# Designing a nanobody against a phosphoribulokinase/uridine kinase domain-containing protein

Target sequence: MSQVHRSVSTWQQPTPPAGSSARTALLAQVADRVLALGGHRLRIAVDGFTASGKTSFGHELAERIAAAGRPVLRASLDDFKKPWKDRHRYDRESGAGYYRNAFDYRAVTELLLEPAGPRGSGECVLCGIDPLTQIDHSAVITAAAPDAVLVVDGVFAFRPEINEHWDLRIWLEVDAELSVRRGAERDQDWAGSAAESIHRDRYLVAERVYLAEVDPRGLAEIVIDNSVFDQPRLLA

Starting nanobody, numbered sequentially along the chain: QVQLVESGGGLVQPGRSLRLSCAASGYKLHKRPTAWYRQAPGKQRELVASISTVGKTDYADSVKGRFTISRDNGKNTVYLQMNSLKPEDTAVYYCNVEESPYWGQGTQVTVSS

A model of the two together, with the target as the first chain:
Amino acid sequence: MSQVHRSVSTWQQPTPPAGSSARTALLAQVADRVLALGGHRLRIAVDGFTASGKTSFGHELAERIAAAGRPVLRASLDDFKKPWKDRHRYDRESGAGYYRNAFDYRAVTELLLEPAGPRGSGECVLCGIDPLTQIDHSAVITAAAPDAVLVVDGVFAFRPEINEHWDLRIWLEVDAELSVRRGAERDQDWAGSAAESIHRDRYLVAERVYLAEVDPRGLAEIVIDNSVFDQPRLLA
Amino acid sequence: QVQLVESGGGLVQPGRSLRLSCAASGYKLHKRPTAWYRQAPGKQRELVASISTVGKTDYADSVKGRFTISRDNGKNTVYLQMNSLKPEDTAVYYCNVEESPYWGQGTQVTVSS
Repeated sequence: MSQVHRSVSTWQQPTPPAGSSARTALLAQVADRVLALGGHRLRIAVDGFTASGKTSFGHELAERIAAAGRPVLRASLDDFKKPWKDRHRYDRESGAGYYRNAFDYRAVTELLLEPAGPRGSGECVLCGIDPLTQIDHSAVITAAAPDAVLVVDGVFAFRPEINEHWDLRIWLEVDAELSVRRGAERDQDWAGSAAESIHRDRYLVAERVYLAEVDPRGLAEIVIDNSVFDQPRLLA
Repeated sequence: QVQLVESGGGLVQPGRSLRLSCAASGYKLHKRPTAWYRQAPGKQRELVASISTVGKTDYADSVKGRFTISRDNGKNTVYLQMNSLKPEDTAVYYCNVEESPYWGQGTQVTVSS
């Protein structure tokens, strides 16, 4: 029985309810392209603006791949940020600073991507430090079977520090204004009235630096218009 | 509108205590890690204490055993109990919420004879 091995992180959003027939059909197409890459370990990145639906899409894709008989490991780059207690030692508050300094790409590589690769040990960490509880889970190991598929969602996933590890790169396309609006709506629970300005003045600014330096849309093998949840469209 | 309001500072003699409060509006402080920072004149802002969503705390070495961070979720307020104050603790004290770019005005603590 194939299953999705999930991160222990408390930061993760739940798997969305079943979508439309159109969304289900698109997910099937994407899963087929993943499976066509081969029966060896695969590492799939789902990138896009904050609130572009990366986490939901990653969960849905993982469930689809598992239903096709492949074991799946599920992780998020958001669980591989540098320790919050150390954030005063560098700029993590501005958009540019968030982009440059927030994530621990050595940990992503050594604990997740290399172990999940074709020559890796298979001993993967799916969560470094939980951003909310601040508990270090790097000792919690999940075994990746020889045919396992790792699905990782996260911003900045195609940065040069880790880009070479992906077997398939998915970019979820939404425009900046939709990203800010969805992000503000989602984050009302914790940030209240601050949610929009955090998204507009920090996360979107970080994303613009990323676009300019990396051109992630241009690096992706799959580009999906995810502007309407139930009407996603394959663009490339 | 988002606000973080620090209060409880003042002028005290070495060895005395103060309790700082950070009241928030626009945030739910229990949903994210919260921390106290301080900044002395001419120095960089430094972490003093932090508290996570599950109550896990961390302290700067210079304050361990003297300061205690705590949170009252019902009042949406985070506290810093500062005991055995030293002249080196003189600074403006700020609270902040993880991922927030917003800072309050701070509250001045001055420890002098």

All structures and changes in binding are computational predictions, unconfirmed by measurement.

## 1. Arg32Tyr

Following Arg32Tyr, predicted binding is reduced. In CDR1, Arg32 lies against the target's Trp11, Leu132 and Trp190. Tyrosine keeps the latter two and hydrogen-bonds to Asp189, but loses Trp11, while binder Glu98 loses its salt bridge to target Arg92. Arginine's reach may matter here, and the starting design stays.

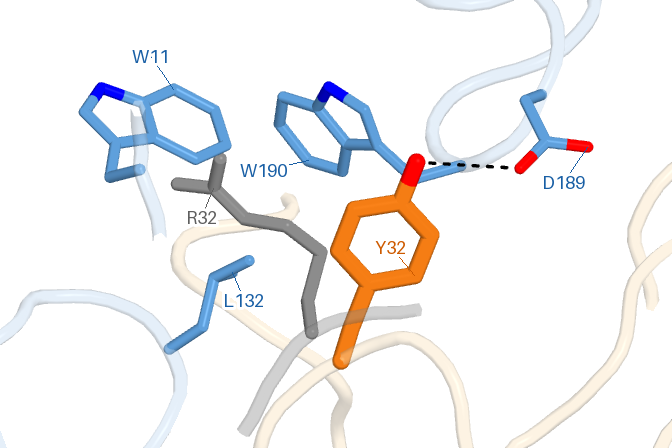
Arg32Tyr, with the old side chain gray, the new one orange, and target Trp11, Leu132, Asp189 and Trp190 blue. Here and below, any dashes link polar atoms that lie close in one sampled model; some don't hold up in repeat predictions, and the text doesn't count them.

## 2. Arg32Pro and Pro101Val

Arg32Pro with Pro101Val is predicted to impair binding severely. The pair removes the same arginine and the CDR3 proline resting on target Ile198. No reliable complex emerges, so neither mutation can be singled out. Both are dropped.

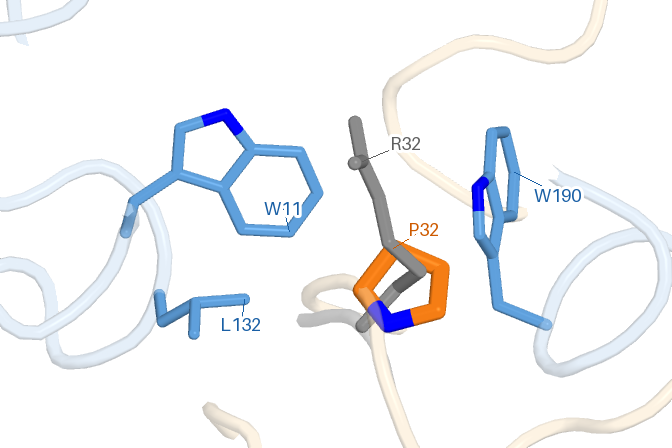
Arg32Pro beside target Trp11, Leu132 and Trp190.

## 3. Tyr27Val

Relative to the starting design, Tyr27Val is expected to bind about the same. This CDR1 position gives up target Ala194 but still touches Trp190 and Ala191, suggesting that the aromatic ring is dispensable. The starting design is retained.

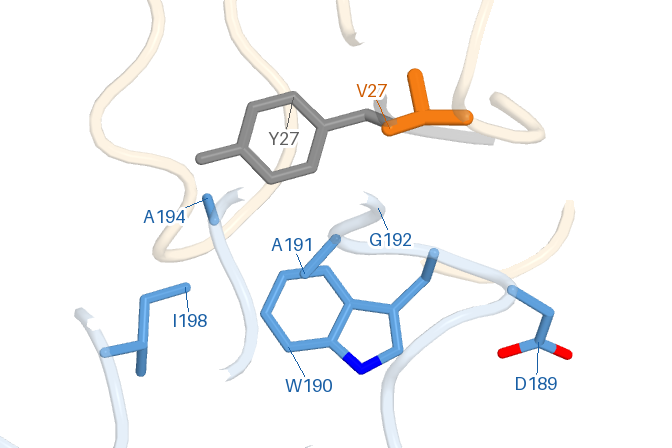
Tyr27Val near target Trp190, Ala191 and Ala194.

## 4. Tyr27Ile, Thr34Leu and Glu99Tyr

Following Tyr27Ile, Thr34Leu and Glu99Tyr, predicted binding falls sharply. In CDR1, Tyr27 lay on target Trp190 and Thr34 only grazed target Trp84. In CDR3, Glu99 formed salt bridges with target Lys81, Arg92 and Arg202. The variant cannot be placed with confidence, leaving the cause open, and it is discarded.

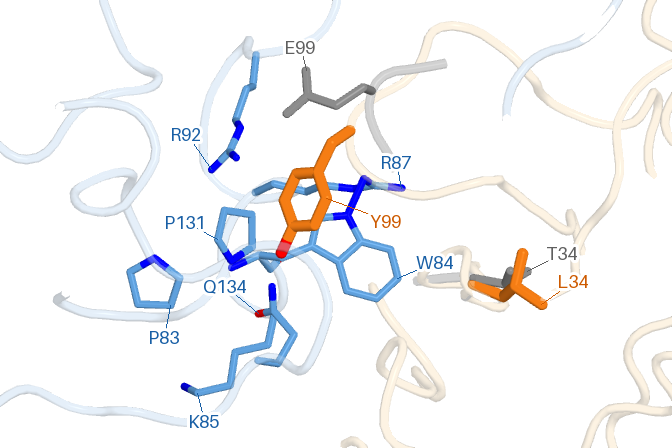
Glu99Tyr and Thr34Leu laid onto the earlier pose, near target Trp84, Arg87 and Arg92.

## 5. Tyr27Val, Thr53Val and Ser100Phe

Together, Tyr27Val, Thr53Val and Ser100Phe are predicted to improve binding. Ser100 in CDR3 had no stable partner, whereas phenylalanine meets target Trp190 and Ile198. In CDR2, Val53 loses threonine's side-chain hydrogen bond to target Leu132 but preserves the bond between their backbones. Binder Val27 still touches target Trp190.

Covering nonpolar surface with phenylalanine is a plausible explanation, although only Tyr27Val has been tried alone. All three mutations enter the best design so far.

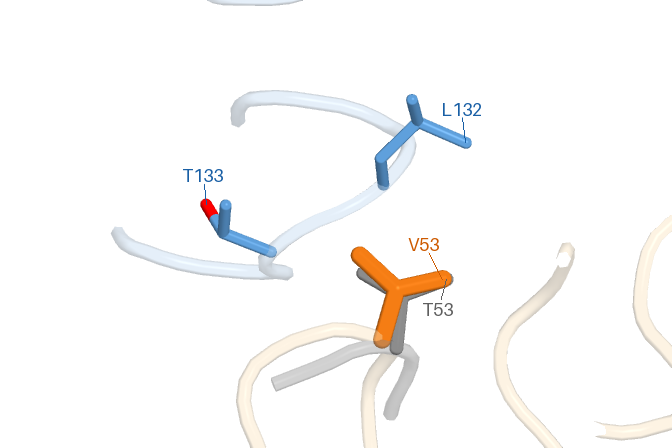
Thr53Val beside target Leu132 and Thr133.

## 6. Gly26Tyr and Pro33Trp

Relative to the best design so far, Gly26Tyr with Pro33Trp is expected to bind far worse. In CDR1, Tyr26 trades glycine's backbone hydrogen bond with target Gly192 for a bond to Ala191. Trp33 keeps target Trp84 and Gln134 but exchanges Leu132 for Lys85. Binder Lys28 also loses contacts with target Asp189, so the added bulk may disturb the loop. Neither mutation is kept.

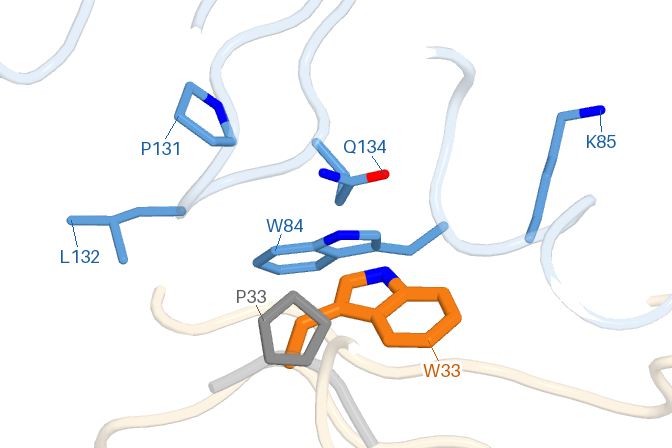
Pro33Trp among target Trp84, Lys85, Leu132 and Gln134.

## 7. Ser52Arg and Glu99Asn

Following Ser52Arg and Glu99Asn, computed binding is greatly reduced. Ser52 in CDR2 hydrogen-bonded to the backbone of target Thr133, where arginine may be too large, and asparagine cannot form Glu99's salt bridges. Without a dependable structure, these explanations remain guesses. The pair is set aside.

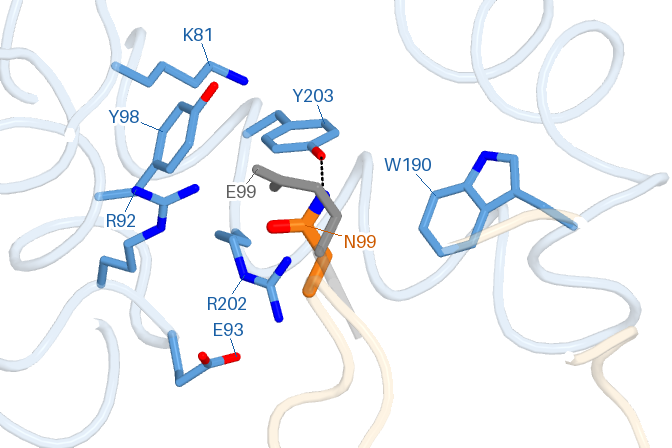
Glu99Asn near target Lys81, Arg92, Arg202 and Tyr203.

## 8. Ser52Ala, Asp58Glu and Tyr102Leu

Combining Ser52Ala, Asp58Glu and Tyr102Leu is expected to weaken binding greatly. The binder loses the hydroxyls that bonded to target Thr133 and Ser197, and its CDR2 acid beside target Lys85 grows longer. The resulting pose is too uncertain to show which matters, and none carries forward.

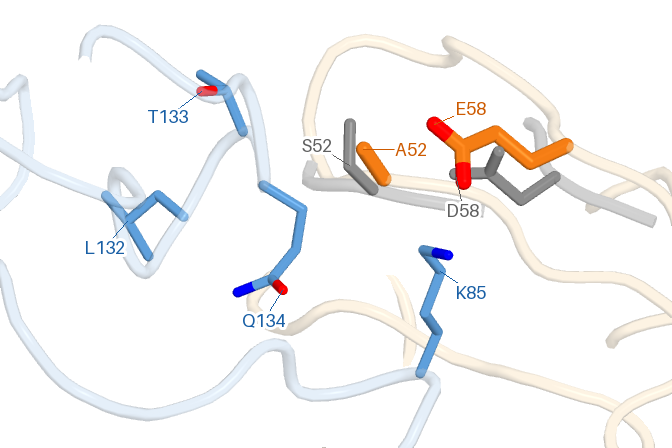
Ser52Ala and Asp58Glu with target Lys85, Thr133 and Gln134.

## 9. Tyr102Ser

Compared with the best design so far, Tyr102Ser is predicted to bind worse. This CDR3 tyrosine hydrogen-bonds to target Ser197, while serine finds no lasting contact, presumably because its hydroxyl cannot reach. Neighbouring Pro101 also leaves target Glu93. Tyrosine stays.

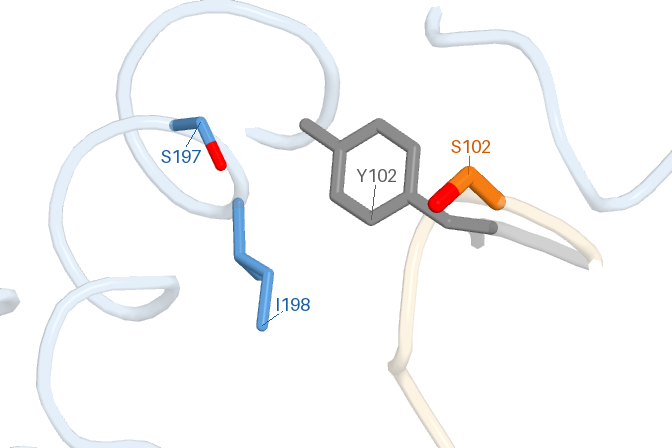
Tyr102Ser beside target Ser197 and Ile198.

## 10. Glu99Ile

Following Glu99Ile, predicted binding is enhanced. CDR3 gives up salt bridges to target Lys81, Arg92 and Arg202, and isoleucine instead nestles against Trp84, Ile198 and Arg202.

Burying a charge means stripping away its water, a cost that salt bridges do not always repay. That may be why a branched hydrocarbon suits this site despite its positive neighbours. Ile99 carries forward.

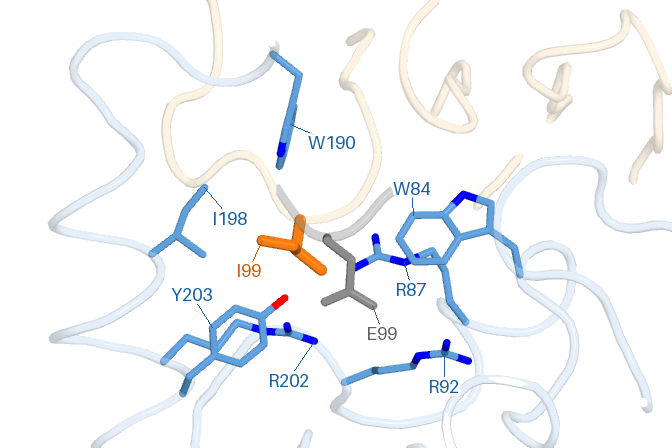
Glu99Ile among target Trp84, Arg92, Ile198 and Arg202.

## 11. Arg32Tyr, Ala35Ser and Val54Leu

Arg32Tyr, Ala35Ser and Val54Leu together are predicted to impair binding severely. Arg32 by now also pairs with target Asp187, which tyrosine cannot do by charge. Ala35 in CDR1 had no regular partner, and Val54 in CDR2 touched target Thr133. Arg32Tyr was unfavorable alone and may contribute, but there is no trustworthy pose to inspect. All three are dropped.

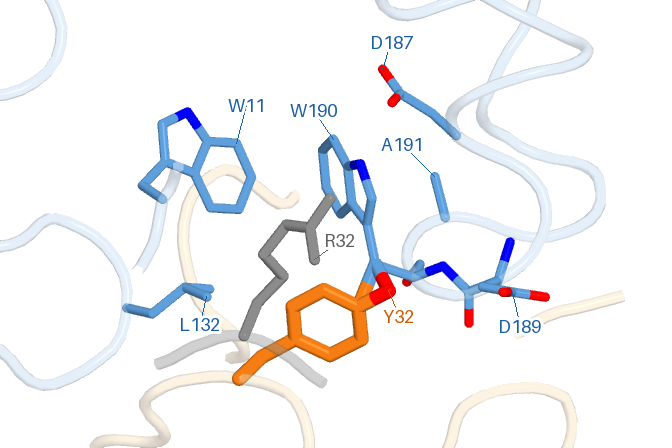
Arg32Tyr near target Trp11, Leu132, Asp187 and Trp190.

## 12. Lys56Asn

Relative to the best design so far, Lys56Asn is expected to bind far worse. This CDR2 lysine lies along target Gln134 and Ile135 and hydrogen-bonds to the Gln134 backbone. The shorter asparagine merely brushes Thr133 and Ile135, and binder Arg32 loses target Leu132 and Asp187. Lysine may therefore help seat both loops, and it is retained.

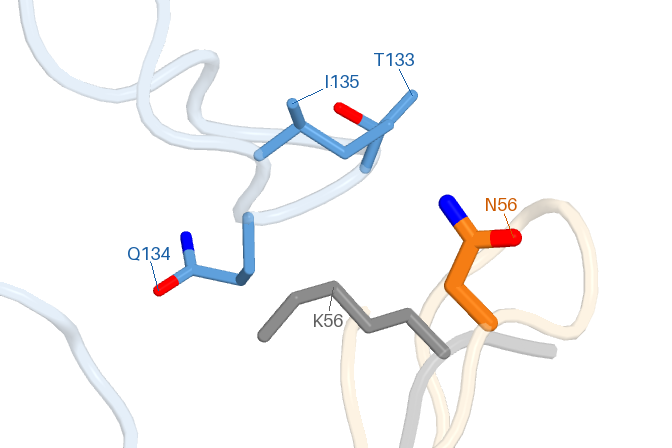
Lys56Asn beside target Thr133, Gln134 and Ile135.

## 13. Pro33Ile and Gly55Asp

Following Pro33Ile and Gly55Asp, modelled binding is stronger. Pro33 in CDR1 by now only skimmed the target, whereas isoleucine settles against its Trp84 and Gln134. Position 55 in CDR2 makes no steady contact before or after. Better filling at position 33 is a reasonable inference, but the two effects are not separated. Both mutations are kept.

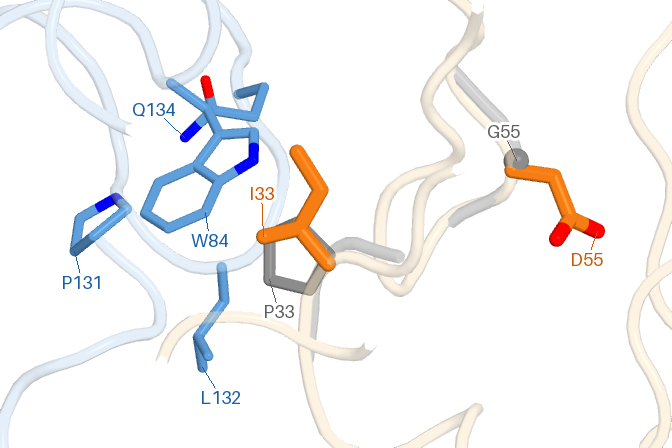
Pro33Ile and Gly55Asp with target Trp84, Pro131, Leu132 and Gln134.

## 14. Arg32Gly, Ile33Pro and Lys56Leu

The combination of Arg32Gly, Ile33Pro and Lys56Leu is computed to weaken binding greatly. Glycine loses all of Arg32's contacts, Pro33 still meets target Trp84 and Gln134, and Leu56 keeps target Ile135 without the hydrogen bond to Gln134. The nanobody shifts, and its Val27 and Lys28 lose their hold on target Trp190, perhaps because two loops lose anchors at once. The design is discarded.

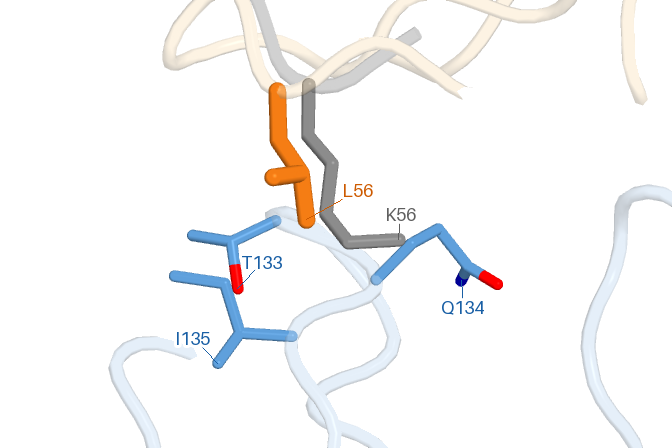
Lys56Leu beside target Thr133, Gln134 and Ile135.

## 15. Lys31Met, Glu98Met and Ile99Lys

Against the best design so far, the variant with Lys31Met, Glu98Met and Ile99Lys is predicted to bind far worse. It removes a CDR1 salt bridge to target Asp189, replaces the CDR3 glutamate lying on target Trp84, and puts a positive charge where isoleucine met target Arg202. Repulsion is plausible, but the modelled complex is too uncertain to confirm it. None is adopted.

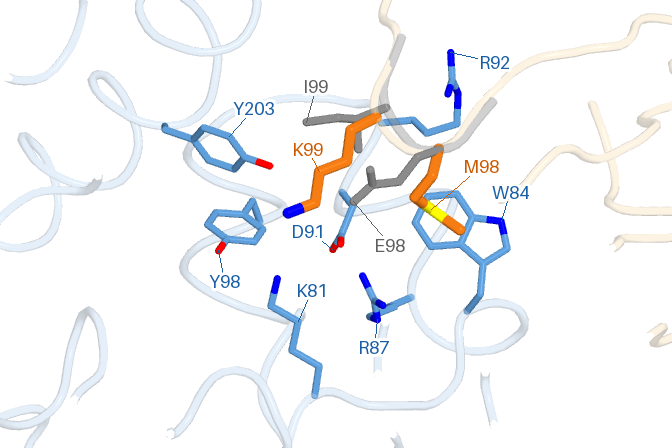
Ile99Lys and Glu98Met laid onto the earlier pose, near target Lys81, Trp84, Asp91 and Arg92.

## 16. Ser52Lys and Asp58Tyr

Following Ser52Lys and Asp58Tyr, expected binding drops steeply. CDR2 loses both the small hydroxyl group bonded to target Thr133 and the acid paired with target Lys85. Crowding or lost charge pairing could be responsible, though no reliable pose is available. Both mutations are rejected.

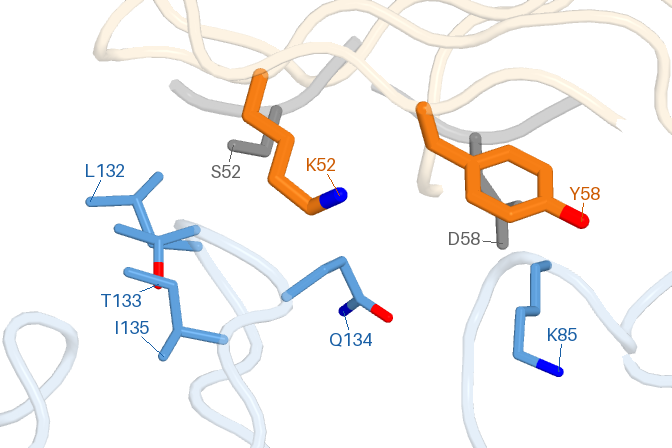
Ser52Lys and Asp58Tyr with target Lys85, Thr133 and Gln134.

## What the target wants from a binder

Design 13 is the overall best, predicted to bind far better than the start. It carries Tyr27Val, Pro33Ile, Thr53Val, Gly55Asp, Glu99Ile and Ser100Phe.

Final sequence: QVQLVESGGGLVQPGRSLRLSCAASGVKLHKRITAWYRQAPGKQRELVASISVVDKTDYADSVKGRFTISRDNGKNTVYLQMNSLKPEDTAVYYCNVEIFPYWGQGTQVTVSS

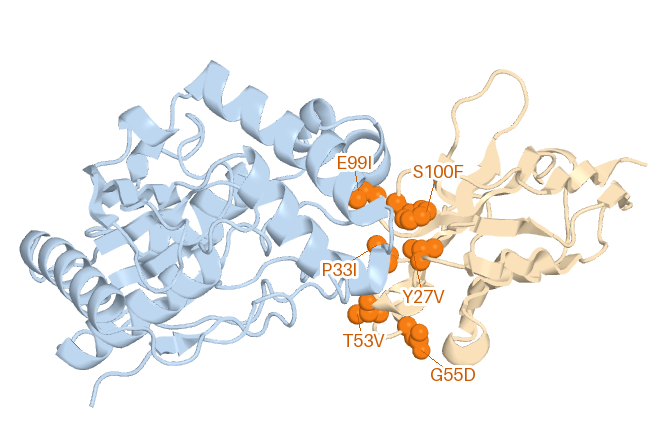
The final complex, with the target pale blue, the binder pale orange and the mutated side chains as orange spheres.

The predictions favor nonpolar side chains around the target's Trp84, Trp190 and Ile198: branched ones at binder positions 33 and 99, and an aromatic ring at 100. Of these, only Ile99 is supported by a single mutation.

Around that core, they favor keeping long, positive side chains: Lys28 and Lys31 for target Asp189, Arg32 for target Asp187 and Trp11, and Lys56 along target Gln134 and Ile135. They also favor tyrosine over serine at 102 and, less certainly, a small hydrogen-bonding residue at 52 and an acid at 58 facing target Lys85.

The modelled outcomes argue most directly against tyrosine at 32 and asparagine at 56. On the weaker evidence of combined mutations, they also discourage long, charged residues at 52, large rings at 26 and 33 together, and a positive charge at 99.